A nanobody against a MoaD/ThiS family protein

The starting design is a nanobody that sits with all three CDR loops and a little of its framework against the target, a MoaD/ThiS family protein from Pseudomonadota. All structures and effects on binding described here are computed, and none has been tested experimentally.

Target sequence: MVSVTFISTFRPALGGADALEIEAKTLRELMRKLVKKYPRLQKHIDEGIALAVDGEIYRDNWDVEIPDGSEVYLMPRIQGG

Starting nanobody: QVQLAETGGGLVQPGGARTLSCAASESISSFYILGWYRQAPGKPRELVAEILNNYRANYGDSLKGRFTISRDNAANTVNLQMNNLAPEDTALYYCNAIRFAKGGRYTYWGQGTQVTVSS

Co-folded model of the target and the binder:
């Protein structure tokens, strides 16, 4: 079970939700399940997102395994920095 | 310890304007997200505005167009310009900063500055 939290900019795509619990073994599986539940997230993903798994930021490596009980935070990707 | 200090609160007339400023004890460029939240008595804390390291800003519902967030890296502050204030804007306003590092997501809050719009 993974705890997923979102930057406030994504809240409209989530119908006002700001957190959820979801089963996923990889970031790729997590993103697939999130888009299935919240199709409007696809626009944010297409514009560029970053995911922080327990504070470690991933931008392109979606096959990273997510430890059970991890916190994942979704946010827009930014250049440099 | 990261410290955030808000200034600019006080009493303001309806229709008035006010700028809040938040100074950080370290470079604001070290934070991925900077923002302003507010909490009125008996209500949950709500987003007012947030600004990313790339200057992308987002605003709470119905606040867009009246409030503007900006960052000033030279002054090391994040500012909130509030225009056309109304009694419903009366709240304690908090500066917020978020950093990602080994060990997790680190969230920092100021003590808040009160804005009171007289009726």
């Amino acid at each position: 079970m993974v705890s997923v939290t979102f930057i406030s900019t994504f809240r409209p795509a989530l119908g006002g939700a700001d957190a959820l619990e979801i089963e996923a073994k990889t970031l790729r599986e997590l993103m697939r399940k999130l888009v299935k539940k919240y199709p409007r997230l696809q626009k944010h993903i297409d514009e560029g997102i970053a995911l922080a798994v327990d504070g470690e930021i991933y931008r392109d490596n979606w096959d990273v395994e997510i430890p059970d009980g991890s916190e994942v935070y979704l946010m827009p990707r930014i250049q440099g920095g | 310890q990261v410290q955030l200090a808000e200034t600019g609160g006080g009493l303001v007339q309806p229709g008035g304007a006010r700028t809040l400023s938040c100074a950080a004890s370290e470079s604001i460029s070290s934070f991925y997200i900077l923002g302003w939240y507010r909490q009125a008595p008996g209500k949950p804390r709500e987003l007012v505005a947030e600004i990313l390291n790339n200057y992308r800003a987002n605003y709470g519902d119905s606040l867009k167009g009246r409030f503007t967030i900006s960052r000033d890296n030279a002054a090391n502050t994040v500012n909130l310009q509030m225009n056309n204030l109304a009694p419903e804007d009366t709240a304690l306003y908090y500066c917020n900063a978020i950093r990602f590092a080994k060990g997790g997501r680190y969230t920092y809050w100021g003590q808040g500055t009160q804005v009171t719009v007289s009726s």

Numbering runs sequentially along each chain, with no antibody scheme. In CDR1, the binder's Y32 lies against target M75 and I78 and hydrogen-bonds to the backbone of P76 and I78, while binder I33 meets target I7 and Y73. CDR2 covers target I7, T9, P76 and I78, and framework L47 touches target S8. In CDR3, F100 rests on target A52, I57, Y73 and M75, G104 bonds to the backbone of target D54, and R105 forms a salt bridge with target E71. Mutations always refer to the binder.

Under E50Q, the first step, the interface with the target is predicted to become weaker. The binder's CDR2 glutamate lies against target I7, whereas the glutamine variant cannot be placed reliably on the target. The side chains are nearly the same size, so the charge or hydrogen-bonding pattern probably matters. E50 stays.

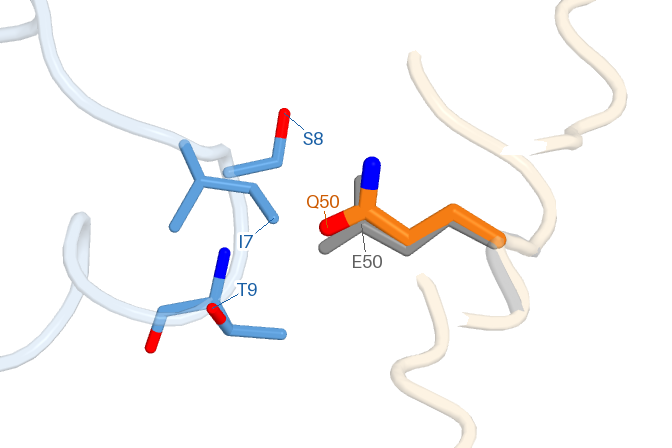
E50Q laid onto the earlier pose near target I7, S8 and T9, with the old side chain gray, the new one orange and the target's residues blue. The close-ups each come from a single predicted structure, whose polar contacts are dashed; a bond that most other predictions lack is treated as absent in the text.

With N54D, the binder is predicted to outperform the best design so far. The aspartate keeps the asparagine's contact with target I78 and adds a hydrogen bond to the backbone of Q79. Elsewhere, binder Y37 gains a hydrogen bond to target S8, and binder R56 to the backbone of target R77. A carboxylate is a good acceptor for a backbone NH, which may help anchor CDR2. N54D is carried forward.

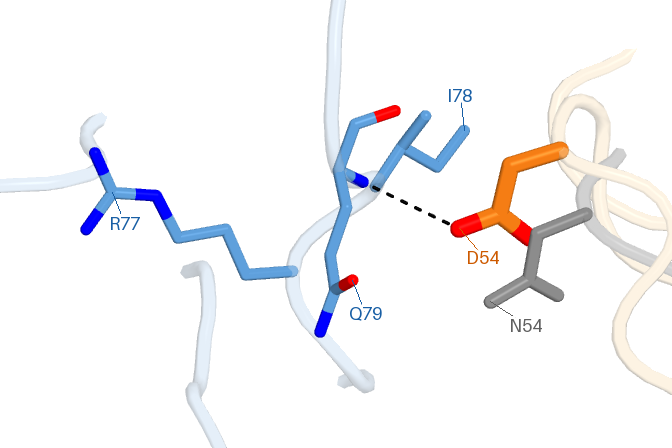
N54D beside target R77, I78 and Q79.

Once A101V/R105W is introduced, the modeled interaction weakens sharply. Binder A101 only grazes target D54 and G55, while R105 lies along target Y73 and pairs with E71. The variant finds no dependable position. Extra bulk in CDR3 or the loss of a polar side chain could be responsible, and both mutations are dropped.

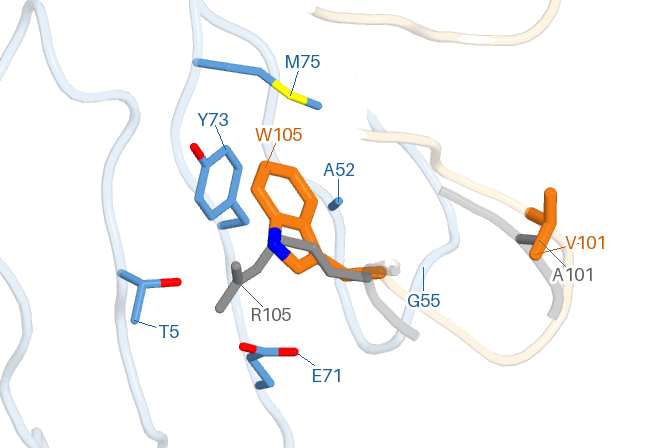
A101V/R105W laid onto the earlier pose near target A52, G55, E71 and Y73.

As for G104L, the binder ends up with much worse predicted binding. The glycine makes a backbone-to-backbone hydrogen bond with target D54, and with leucine the complex becomes uncertain. Glycine takes almost no room and allows backbone angles that other residues resist, either of which this loop may need. G104 is kept.

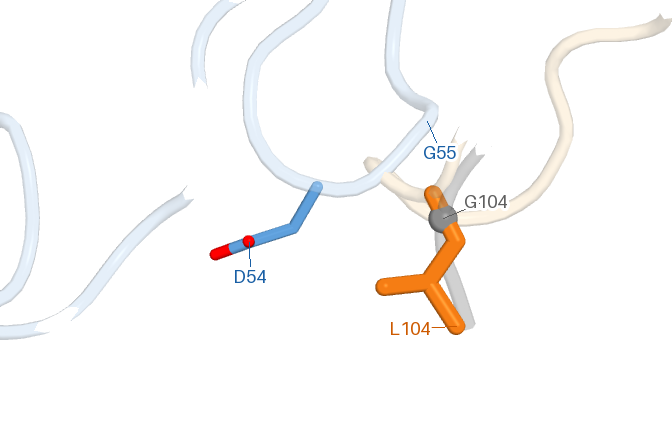
G104L laid onto the earlier pose beside target D54 and G55.

When introduced into this binder, I33V has essentially no predicted effect on binding. Valine touches target I7 just as isoleucine does, although binder E50 loses a contact with target T9. A smaller β-branched hydrophobic residue seems adequate but offers no advantage, so I33 remains.

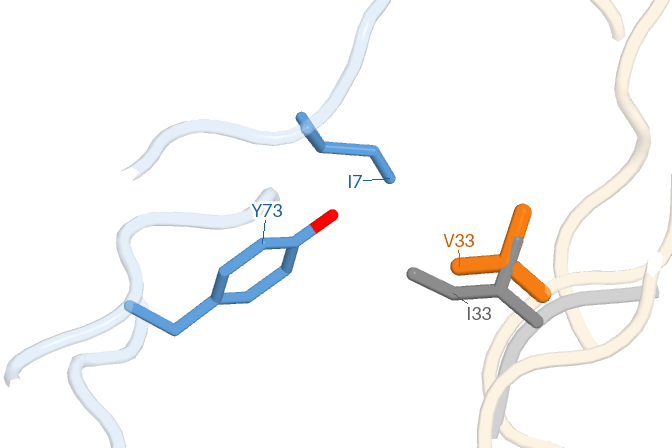
I33V beside target I7 and Y73.

Once L52F is made, the binder is expected to grip the target far more loosely than the best design so far. The leucine rests on target P76, but the phenylalanine variant has no convincing placement. Aromatic rings often suit proline, yet this spot may be too tight for one. The leucine stays.

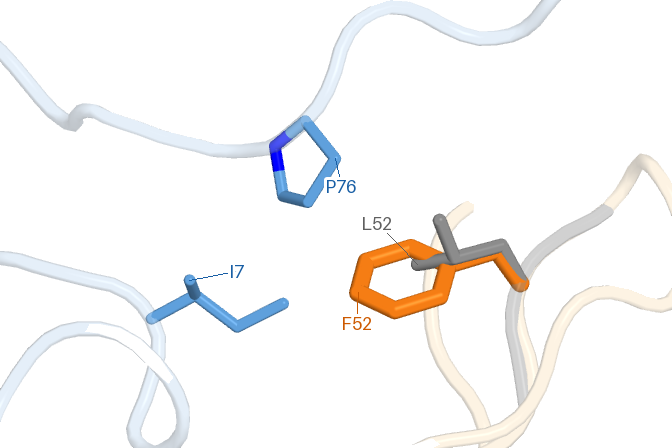
L52F laid onto the earlier pose near target I7 and P76.

Under R105I, the predicted interface becomes much weaker. Arginine supplies the salt bridge to target E71 and contact with Y73, and without it this variant's position is unclear. Isoleucine, like the tryptophan tried earlier, is largely nonpolar and may be a poor partner for this polar edge of the target. It is not kept.

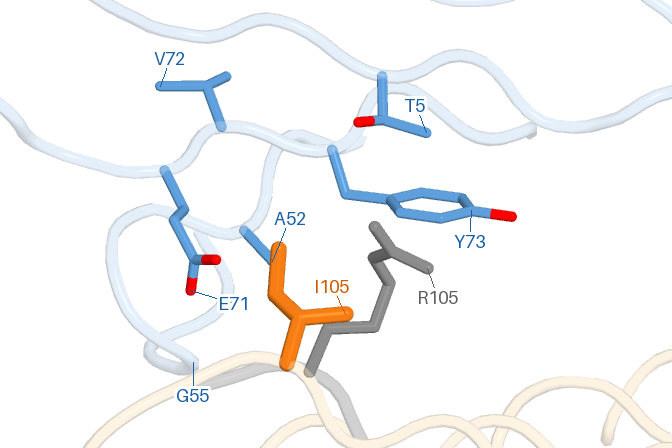
R105I among target A52, G55, E71, V72 and Y73.

Carrying A101N/G104E, the binder is predicted to underperform the best design so far by a wide margin. The original alanine and glycine sit close to target D54, and no trustworthy arrangement emerges once they are replaced. Glutamate may crowd the loop and repel that aspartate, though the asparagine could also contribute. Both are discarded.

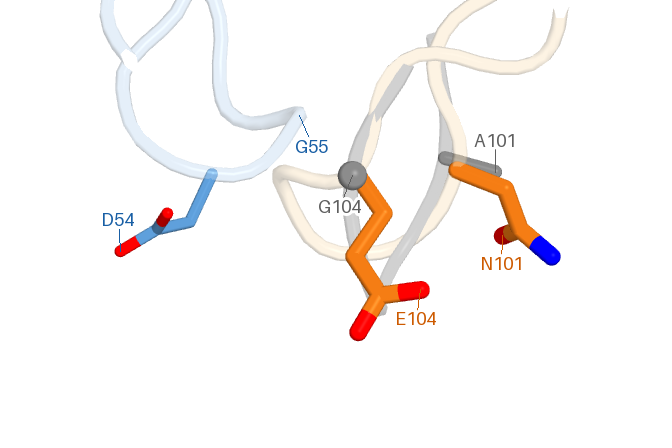
A101N/G104E laid onto the earlier pose beside target D54 and G55.

Once Y32F/D54N is introduced, the computed interaction weakens greatly, and the binder's placement becomes doubtful. Phenylalanine keeps the ring that covers target I57, M75 and I78, but has no hydroxyl to bond to the target backbone at P76 and I78. Asparagine replaces the binder aspartate that bonds to target Q79. This variant is simply the starting design plus Y32F, which suggests that the hydroxyl matters. Neither mutation is retained.

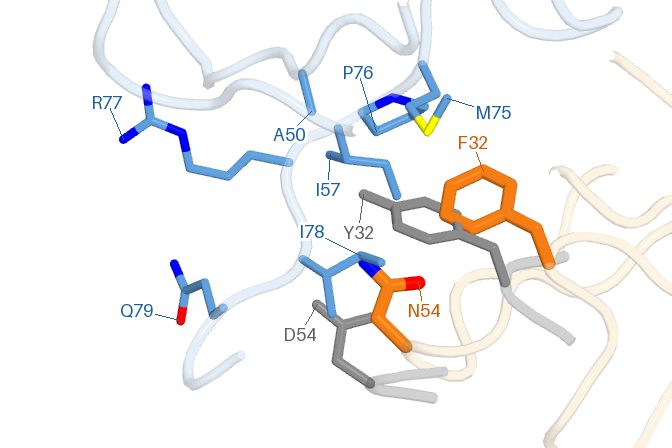
Y32F/D54N near target I57, M75, P76, I78 and Q79.

As for D54H/G103D, predicted binding ends up far worse, with no well-defined complex. Histidine removes the carboxylate that lies by target I78 and bonds to the backbone of Q79. At binder position 103, an acid replaces a glycine that brushes the target's own D54. Either a lost anchor or charge repulsion could explain the result, and the pair is set aside.

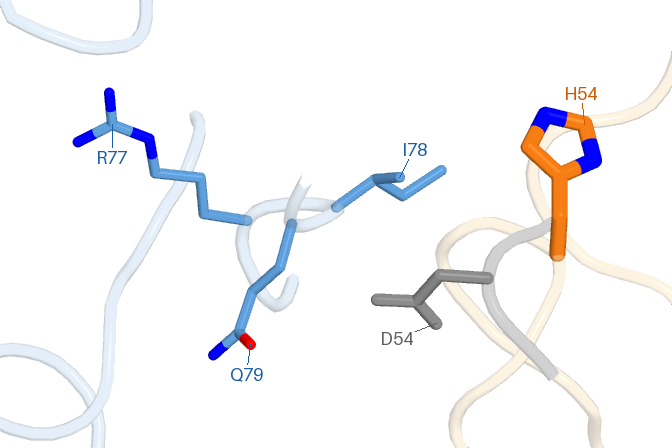
D54H laid onto the earlier pose beside target R77, I78 and Q79.

When introduced into this binder, N53L/R105N improves predicted binding. Binder N53 hardly reaches target I78, whereas leucine settles against it, a natural hydrophobic match. At position 105, asparagine gives up the salt bridge but hydrogen-bonds to the backbone of target A52, G55 and E71 and touches target D54. Binder I98 also gains contact with target Y73. The salt bridge therefore seems dispensable when a short amide can bond to the backbone instead. The credit cannot be divided, and both mutations are carried forward.

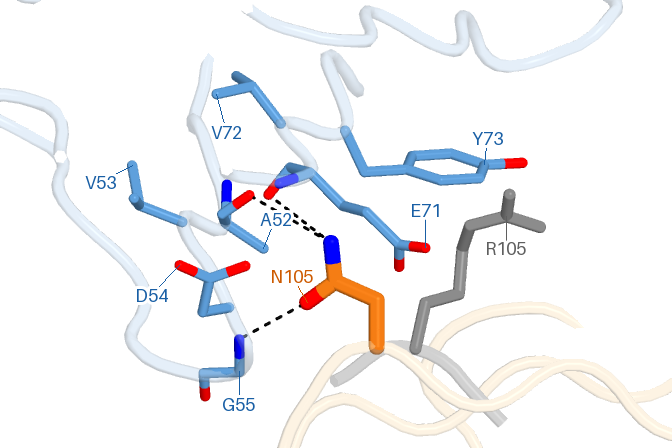
R105N among target A52, D54, G55 and E71.

Once A101G/G104A is made, the binder is expected to hold the target more loosely than the best design so far. Position 101 remains only lightly in touch with the target. A104 makes a backbone hydrogen bond to target D54, which G104 now only skims, but binder D54 loses its bond to target Q79. Moving the glycine may shift the binder enough to trade one bond for another. Both mutations are dropped.

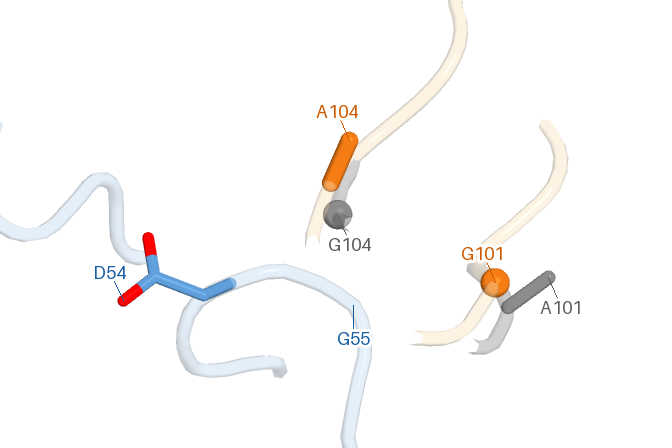
A101G/G104A beside target D54 and G55.

Under L53N/I98P, the modeled interface becomes far weaker, and the binder has no reliable position. The mutations remove the leucine on target I78 and the isoleucine on target Y73. Earlier designs tolerate N53, so suspicion falls on proline, which lacks a backbone NH and could distort the base of CDR3, though it is not tested alone. L53 and I98 stay.

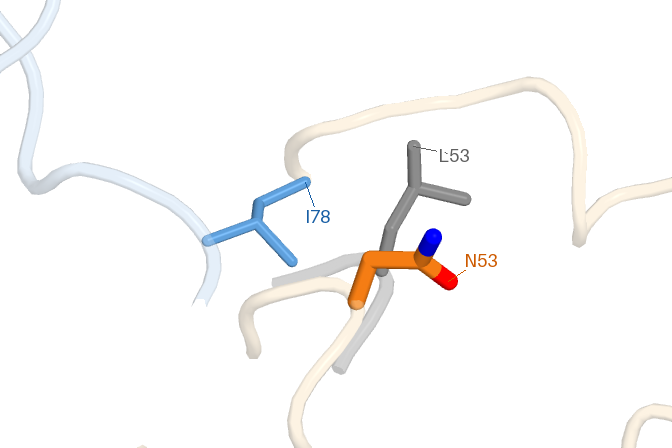
L53N beside target I78.

With L34M/N58F, the binder is predicted to outperform the best design so far by a large margin. Neither leucine nor methionine at position 34 makes lasting contact with the target. At position 58, phenylalanine gives up the asparagine's hydrogen bond to target T9 but stays against that residue and also reaches P76. A ring covering threonine and proline is the likelier source of the gain, although methionine may help indirectly. Both are carried forward.

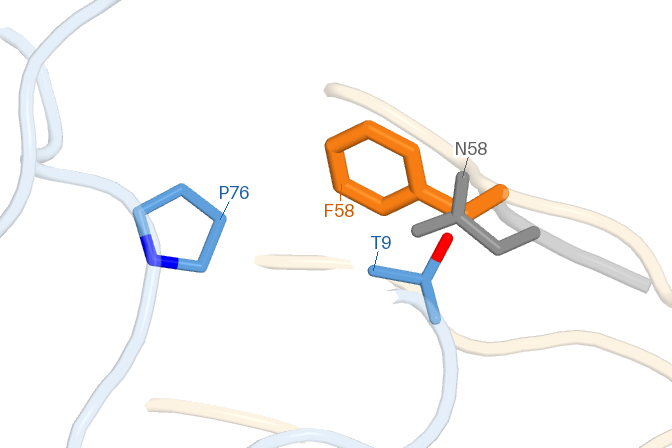
N58F beside target T9 and P76.

Once I33L/G103E is introduced, the predicted interaction weakens severely. Isoleucine at binder position 33 now touches both I7 and Y73 of the target, whereas leucine keeps only I7. Glutamate at 103, like the glycine, makes only glancing contact with target D54. Leucine's different branching or repulsion between the acids may be to blame, but these small contact changes do not explain so large a drop. Neither is kept.

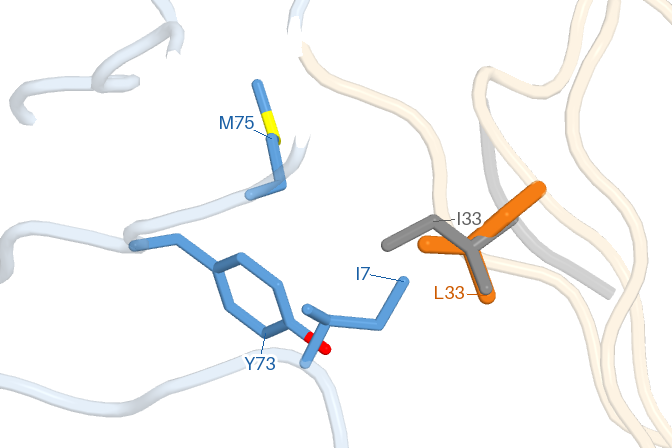
I33L near target I7, Y73 and M75.

As for A101G/N105Q, the binder ends up binding worse in the prediction. Glutamine lies against target Y73 and loses the asparagine's hydrogen bonds to the backbone of target A52, G55 and E71, perhaps because it is too long. Binder G101 and G104 gain backbone bonds to target G55 and D54, respectively, while binder Y37 loses packing against target S8. The gains apparently do not cover the losses, and both mutations are dropped.

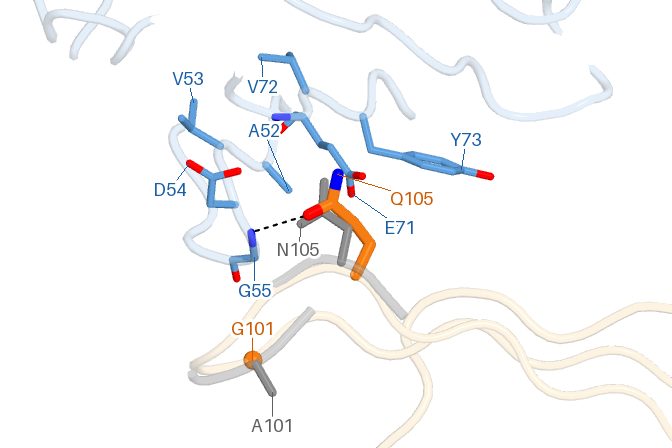
A101G/N105Q among target A52, D54, G55, E71 and Y73.

The best design overall carries L34M/N53L/N54D/N58F/R105N. It is predicted to bind far better than the starting design, with a confidently modeled interface.

Final nanobody: QVQLAETGGGLVQPGGARTLSCAASESISSFYIMGWYRQAPGKPRELVAEILLDYRAFYGDSLKGRFTISRDNAANTVNLQMNNLAPEDTALYYCNAIRFAKGGNYTYWGQGTQVTVSS

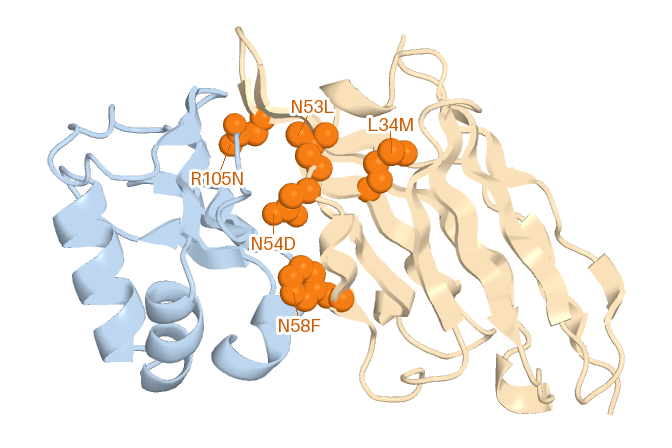
The whole final complex, with the target pale blue, the binder pale orange and the side chains that differ from the start as orange spheres.

The predictions favor a binder that covers this target's hydrophobic surface and hydrogen-bonds to the backbone around it. Binder Y32 does both, with its ring over target I57, M75 and I78 and its hydroxyl available to the backbone. The rest of the cover comes from isoleucine or valine at binder position 33 by target I7, leucines at 52 and 53 by P76 and I78, phenylalanine at 58 on T9 and P76, and I98 and F100 around Y73. Around the edge, the models favor glutamate at binder position 50 near target I7 to T9, aspartate at 54 for the backbone of Q79, and asparagine at 105 for the backbone of A52, G55 and E71. Binder Y37 and R56 add bonds to target S8 and R77, although they, like F100, are never varied.

The predictions argue against removing the hydroxyl at binder position 32, placing phenylalanine at 52, or putting isoleucine at 105, and they favor keeping glycine at 104. Acids at 103 or 104 near target D54, any replacement of A101, leucine at 33, proline at 98, and tryptophan or glutamine at 105 also look best avoided, with less certainty because each appears only alongside another mutation.